# Substitutions in a minibinder against a DUF4440 domain-containing protein

The target was a DUF4440 domain-containing protein from Cyanophyceae.

Target sequence: MTLTQTHSNSTQVSALQAEPLVERYFTSFNAGDFDATAALFAADGTLNPPFESPIVGNAAIARYLKAEAEGMQAYPESLEVEKLDAGCRRVVVKGRVKAIVFKVNVAWIFEINENEQIYFVRVKLLASMQELLTLRS

Starting binder: SREEFIREAREFLARNPELVRRVYEELIREAGGEDAERLRRMQEGPSLPWEYYFIMLEVRALQ

Modelled complex:
Amino acid sequence: MTLTQTHSNSTQVSALQAEPLVERYFTSFNAGDFDATAALFAADGTLNPPFESPIVGNAAIARYLKAEAEGMQAYPESLEVEKLDAGCRRVVVKGRVKAIVFKVNVAWIFEINENEQIYFVRVKLLASMQELLTLRS
Amino acid sequence: SREEFIREAREFLARNPELVRRVYEELIREAGGEDAERLRRMQEGPSLPWEYYFIMLEVRALQ
């Protein structure tokens, strides 16, 4: 039996291995373990979701995810890293989110401190809520 | 805001009842099983902003 080299159709697999904290974010999120997802944040870390004002703190983030993100699956497809000041870095992940049958393109913009904690993440949708409301033809 | 988006989305969907019906019919047929039941409950009344967002995306795609 010859092993077939299977090319990942996603850069995500190898790039995620280089970013274990981001990998844990998606693994815990996809498992529905939102306490684990929230624990990856710094104590005063911020989640900026697409439908809300920013949410600050591990407990508030866990509550938000349990209320709003249950049943969602995130599929990271590409990852880019940018160094920031003070040993921080920005990790921009692009991919898709599936909920039920719906699939939408999403960007996650993580900012990670030198202690390997997420202090900020913004979740951006392909089409903003404002764009959907204003494009009425 | 969350509340503004939901209100505006409801108004848009209410103005487009045939498109909304078609979208749900197609999605329910494609999904089957538990997903179809979840979609039928959404059709009766979406409750979360992402539910409105996803349906708005599908309806806008048909326009």
């Amino acid at each position: 039996m010859t092993l077939t080299q299977t090319h990942s159709n996603s850069t995500q697999v190898s790039a995620l291995q280089a970013e274990p904290l981001v990998e844990r974010y998606f693994t815990s999120f996809n498992a529905g373990d939102f306490d684990a997802t929230a624990a990856l944040f710094a104590a005063d870390g911020t989640l900026n979701p697409p439908f809300e004002s920013p949410i600050v703190g591990n407990a508030a983030i866990a509550r938000y995810l349990k209320a709003e993100a249950e049943g969602m699956q995130a599929y990271p497809e590409s990852l880019e890293v940018e160094k920031l000041d003070a040993g921080c870095r920005r990790v921009v992940v692009k991919g898709r989110v599936k909920a039920i049958v719906f699939k939408v393109n999403v960007a996650w913009i993580f900012e990670i401190n030198e202690n390997e904690q997420i202090y900020f993440v913004r979740v951006k949708l392909l089409a903003s809520m404002q764009e959907l409301l204003t494009l009425r033809s | 805001s969350r509340e503004e988006f939901i209100r505006e989305a409801r108004e848009f969907l209410a103005r487009n009842p045939e498109l909304v019906r078609r979208v749900y019919e197609e999605l329910i047929r494609e999904a089957g099983g538990e997903d179809a039941e979840r979609l039928r409950r959404m059709q009766e009344g979406p409750s979360l902003p992402w539910e409105y967002y996803f349906i708005m995306l599908e309806v806008r795609a048909l326009q």

All structures and binding effects described here were computed, and would need experiments to confirm them.

## Design 1: Phe54Lys

The predicted affinity of the Phe54Lys variant came out behind that of the starting binder. In binder helix 4, Phe54 had nestled against target Ala99, Phe102 and Val104. Lysine kept only Phe102, which binder Glu58 stopped touching. A charged chain probably suited this nonpolar patch poorly.

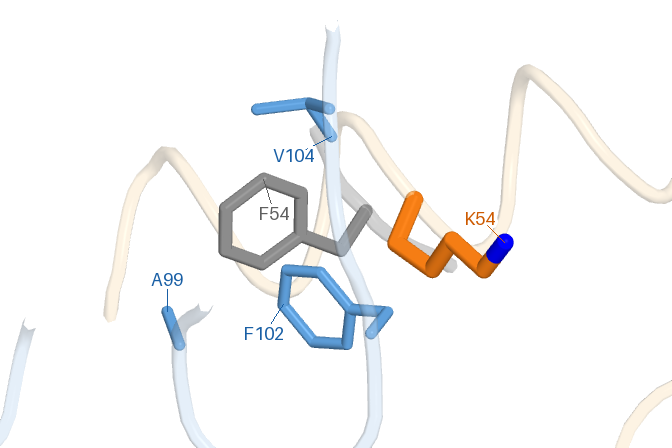
Phe54Lys, with the old side chain gray, the new one orange, and target Ala99, Phe102 and Val104 blue. Dashes in these pictures mark polar contacts in a single prediction; the discussion ignores those that don't recur across predictions.

## Design 2: Glu8Gln and Leu57Gln

With Glu8Gln and Leu57Gln, predicted binding stayed level with the start. In helix 1, Gln8 lost a salt bridge to target Arg136. In helix 4, Gln57 traded packing against target Val104 and Leu132 for a hydrogen bond to the Lys103 backbone. Gains and losses may have cancelled, and neither substitution was kept.

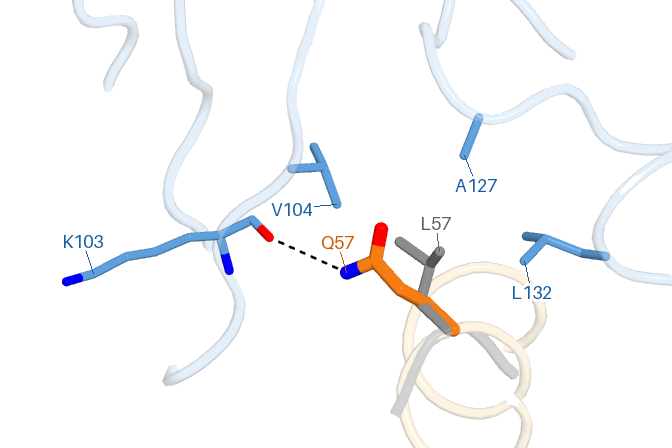
Leu57Gln with target Lys103, Val104, Ala127 and Leu132.

## Design 3: Glu30Arg

The Glu30Arg variant's modelled grip was no tighter or looser than before. Neither side chain at this helix 2 position held a steady target contact, which probably explained why reversing the charge mattered little. Glu30 stayed.

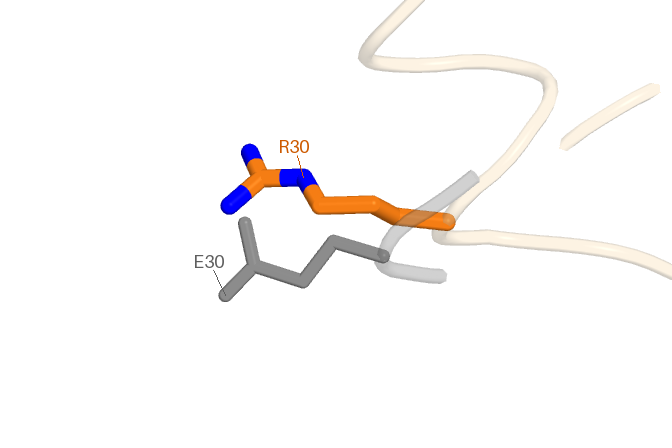
Glu30Arg, with no target residue near enough to draw.

## Design 4: Phe5Met and Asp35Glu

Phe5Met and Asp35Glu together sent predicted binding far below the start. Phe5, in helix 1, had rested against target Phe51 and Met129, and Asp35, in helix 3, against target Ile100. The variant could not be placed reliably on the target, and neither substitution could be singled out.

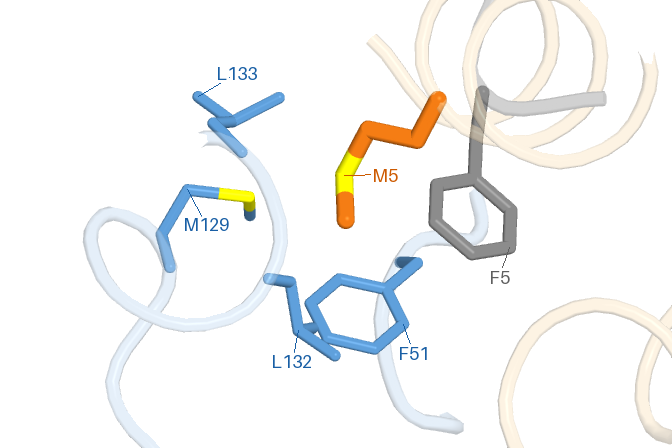
Phe5Met with target Phe51, Met129, Leu132 and Leu133.

## Design 5: Arg60Leu

The computed affinity of the Arg60Leu variant came out even with the start. Arg60, in helix 4, had lain along target Leu132, Leu135 and Arg136, whereas leucine reached only Leu132. The extra reach apparently added little, but the starting binder remained the best design so far.

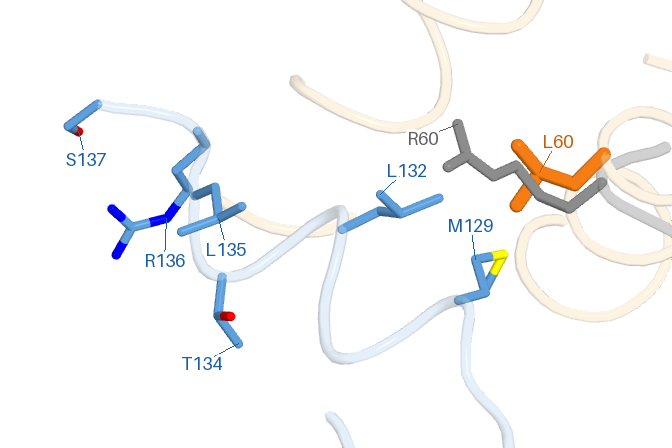
Arg60Leu with target residues including Leu132, Leu135 and Arg136.

## Design 6: Glu51Gln

With Glu51Gln, the binder was predicted to rank above the start. Neither residue at this helix 4 position steadily touched the target, and binder Glu58 lost its contact with target Phe102, so the contacts did not explain the gain. Gln51 was carried forward.

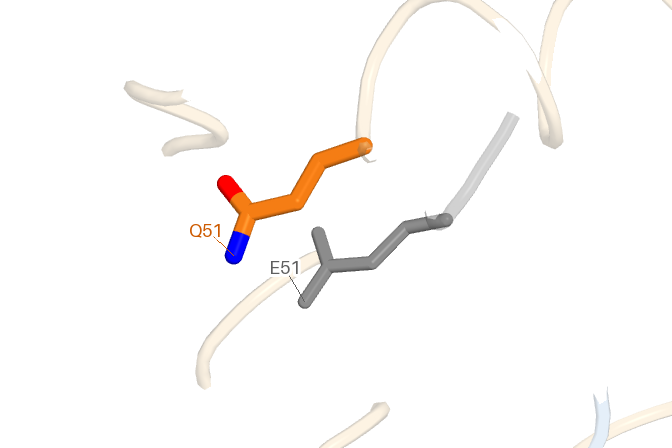
Glu51Gln, with no target residue close enough to show.

## Design 7: Asp35Ala

The Asp35Ala variant's predicted grip was looser than that of the best design so far. From helix 3, Asp35 had pressed against target Ile100 and Val101, which alanine only grazed. The smaller side chain probably left this loop less well supported.

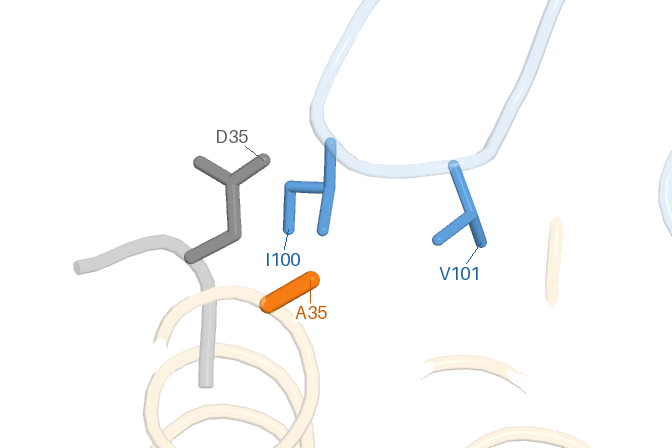
Asp35Ala with target Ile100 and Val101.

## Design 8: Phe5Tyr

Phe5Tyr brought computed binding down. The binder's Phe5 had leaned on target Phe51, but tyrosine made no lasting target contact. Its added hydroxyl may have been hard to accommodate on this nonpolar surface.

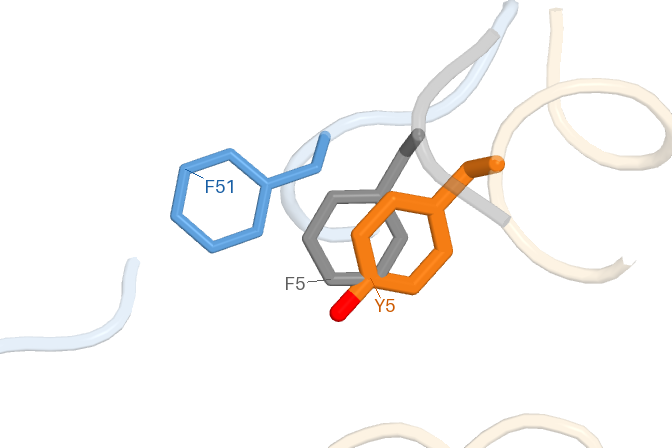
Phe5Tyr beside target Phe51.

## Design 9: Ala31Pro and Leu48Val

With Ala31Pro and Leu48Val, predicted affinity came out far behind the best design so far. Ala31, in helix 2, had brushed target Val101, and Leu48, in a loop, had rested on target Glu68. No dependable binding arrangement emerged. Proline can disrupt a helix, but its effect was not separated from valine's.

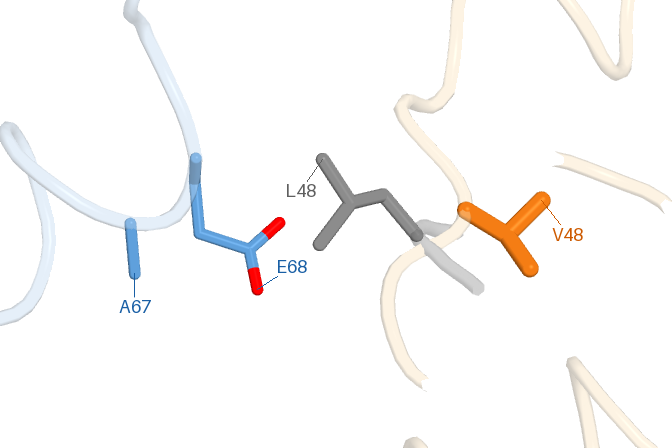
Leu48Val, overlaid on the earlier design's pose, with target Ala67 and Glu68.

## Design 10: Asp35His

With Asp35His, the binder was expected to rank far below the best design so far. Aspartate had fitted against target Ile100 and Val101, while the variant's position on the target was uncertain. Since smaller alanine and bulkier histidine both lost ground, aspartate's particular size or charge seemed to matter.

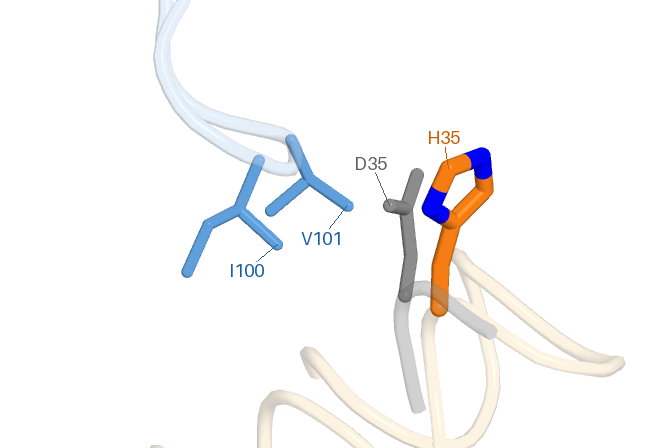
Asp35His, overlaid on the earlier design's pose, with target Ile100 and Val101.

## Design 11: Arg38His

The Arg38His variant's modelled grip was looser than before. Both side chains met target Ile100 from helix 3, so the contacts offered no clear explanation. A rigid ring may have fitted less comfortably than a flexible chain.

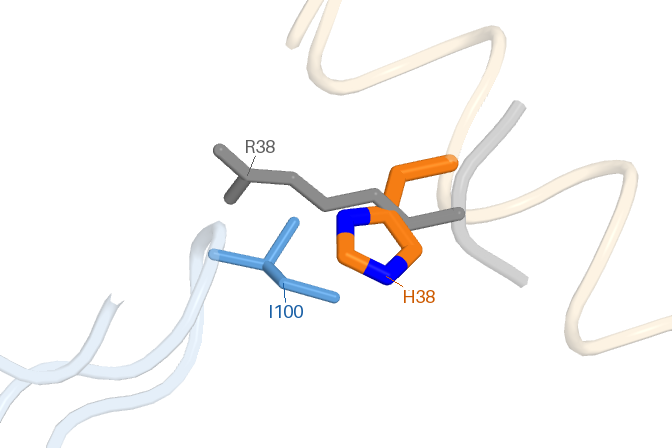
Arg38His beside target Ile100.

## Design 12: Leu27Asn and Asp35Glu

Leu27Asn and Asp35Glu drove predicted binding sharply down. Leu27, in helix 2, had covered target Phe102, and binder Asp35 had met target Ile100 and Val101. The new complex could not be modelled with confidence. Polar asparagine might have been a poor partner for the ring, but Asp35Glu had also featured in design 4's large loss, so the cause remained open.

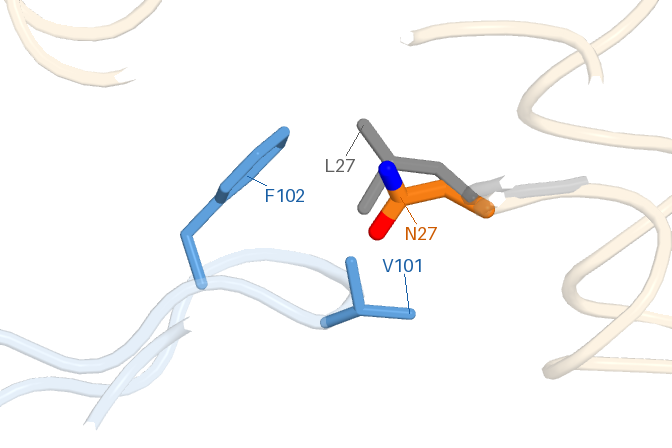
Leu27Asn, overlaid on the earlier design's pose, with target Val101 and Phe102.

## Design 13: Leu48Ser

The predicted affinity of the Leu48Ser variant came out far ahead of the best design so far. In the binder loop, leucine had pressed against charged target Glu68, which serine only skimmed. Nearby, binder Trp50 gave up its hydrogen bond to the target's Glu68 backbone and its contacts with Ala99 and Ile100, settling against target Pro50, Phe51 and Leu125. A small polar residue may have freed the tryptophan to find a better hydrophobic seat. Ser48 was kept alongside Gln51.

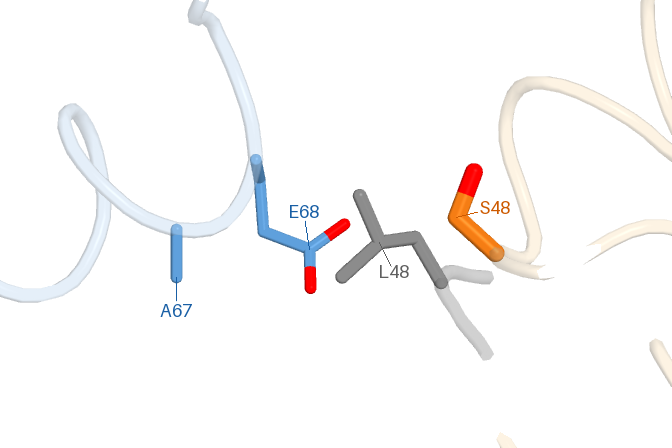
Leu48Ser with target Ala67 and Glu68.

## Design 14: Ser1Gly and Met56Ala

With Ser1Gly and Met56Ala, the binder was predicted to rank above the best design so far. Its first residue still only brushed target Phe51. In helix 4, Ala56 kept target Leu132 but lost Leu133. Binder Phe12, Tyr53 and Ile55 gained packing against target Leu133, Met129 and Phe102, respectively, while binder Glu8 and Tyr53 lost packing against target Leu133 and Ala127. Less bulk may have let the helices settle differently, although neither substitution was tested alone. Both were carried forward.

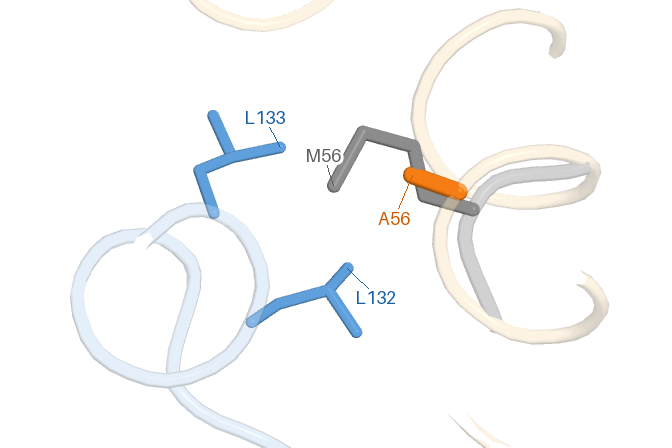
Met56Ala with target Leu132 and Leu133.

## Design 15: Trp50Ile

The Trp50Ile variant's computed grip was looser than before. In helix 4, isoleucine retained target Phe51, Met72 and Leu125 but lost Pro50. It probably filled this hydrophobic site less completely than tryptophan's broad ring system.

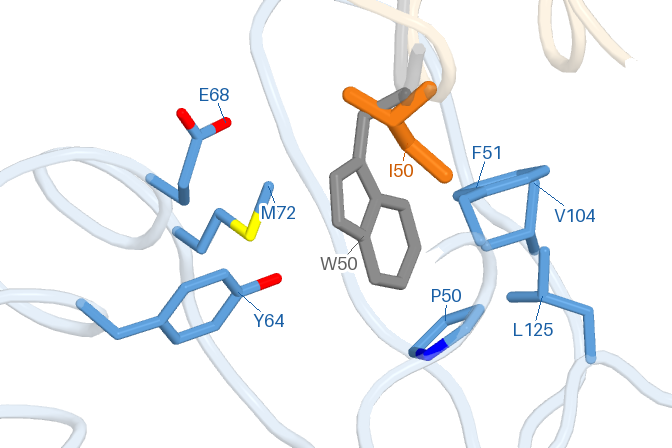
Trp50Ile with target residues including Pro50, Phe51, Met72 and Leu125.

## Design 16: Arg38Gln

Arg38Gln left predicted binding about flat. Glutamine maintained the contact with target Ile100. Taken with the histidine result, this suggested that a flexible chain mattered more here than positive charge. The binder kept Arg38.

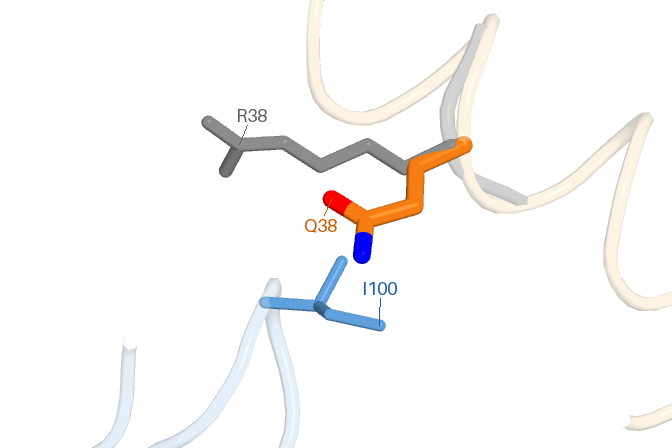
Arg38Gln beside target Ile100.

## Design 17: Leu57Arg

The modelled affinity of the Leu57Arg variant came out even with the best design so far. Like glutamine earlier, arginine exchanged packing against target Val104 and Leu132 for a hydrogen bond to the Lys103 backbone. That bond may have offset the losses, which included binder Tyr53's hydrogen bond to the target's Ala127 backbone. Leu57 stayed.

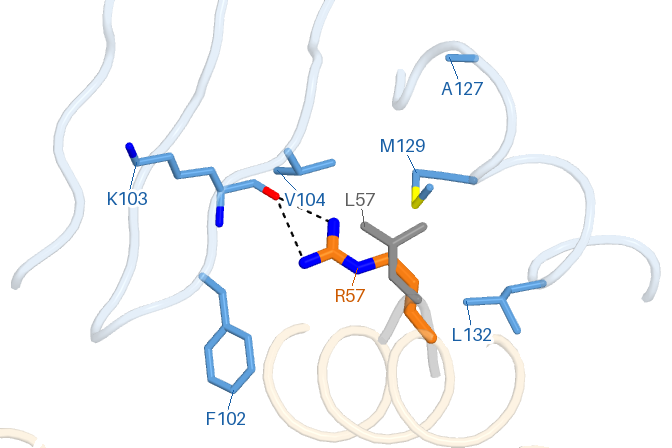
Leu57Arg with target residues including Lys103, Val104, Ala127 and Leu132.

## Design 18: Arg2Lys and Phe54Leu

With Arg2Lys and Phe54Leu, the binder was expected to rank below the best design so far. In helix 1, Lys2 kept the salt bridge to target Glu52 but lost the one to Glu68 and a backbone hydrogen bond with Phe51. In helix 4, Leu54 held target Phe102 but lost Ala99 and Val104. Either arginine's forked, charged tip or phenylalanine's broad ring could have been missed.

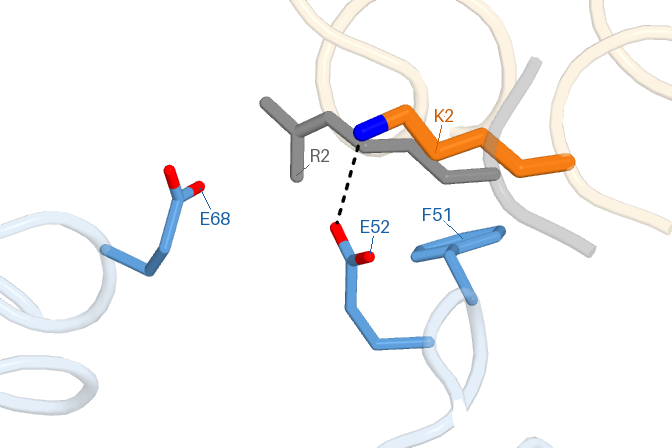
Arg2Lys with target Phe51, Glu52 and Glu68.

## What this target wants from a binder

The best design overall was design 14, which carried Ser1Gly, Leu48Ser, Glu51Gln and Met56Ala and was predicted to bind far better than the start.

Final binder: GREEFIREAREFLARNPELVRRVYEELIREAGGEDAERLRRMQEGPSSPWQYYFIALEVRALQ

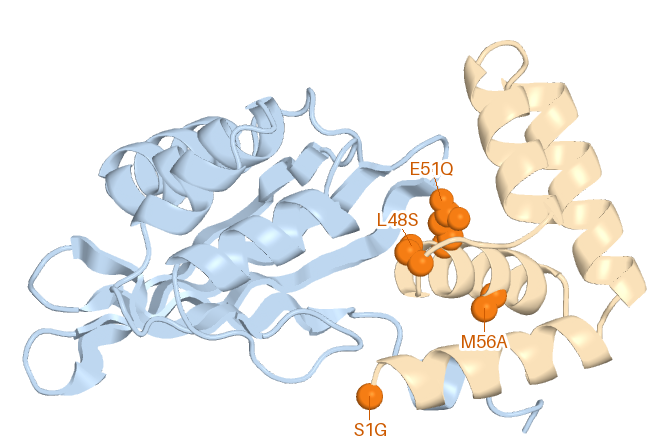
The final complex, with the target pale blue, the binder pale orange and the substituted side chains as orange spheres.

The predictions favored an aromatic binding face: Phe5 against target Phe51, Met129 and Leu133; Trp50 against target Pro50, Phe51, Met72 and Leu125; and Phe54 against target Ala99, Phe102 and Val104. Binder Tyr53 also packed broadly, though it was never varied. Around this face, they favored Asp35 beside target Ile100 and Val101, and small, polar Ser48 beside target Glu68. Neutral Gln51 on the binder helped without a steady contact. Paired substitutions gave less certain support for binder Gly1, Ala56 and Arg2, which bridged target Glu52 and Glu68.

Binder positions 30, 57 and 60 tolerated the replacements tried, and position 38 accepted arginine or glutamine. The predictions argued against shrinking the key aromatics or making them more polar, replacing Asp35, or putting histidine at position 38.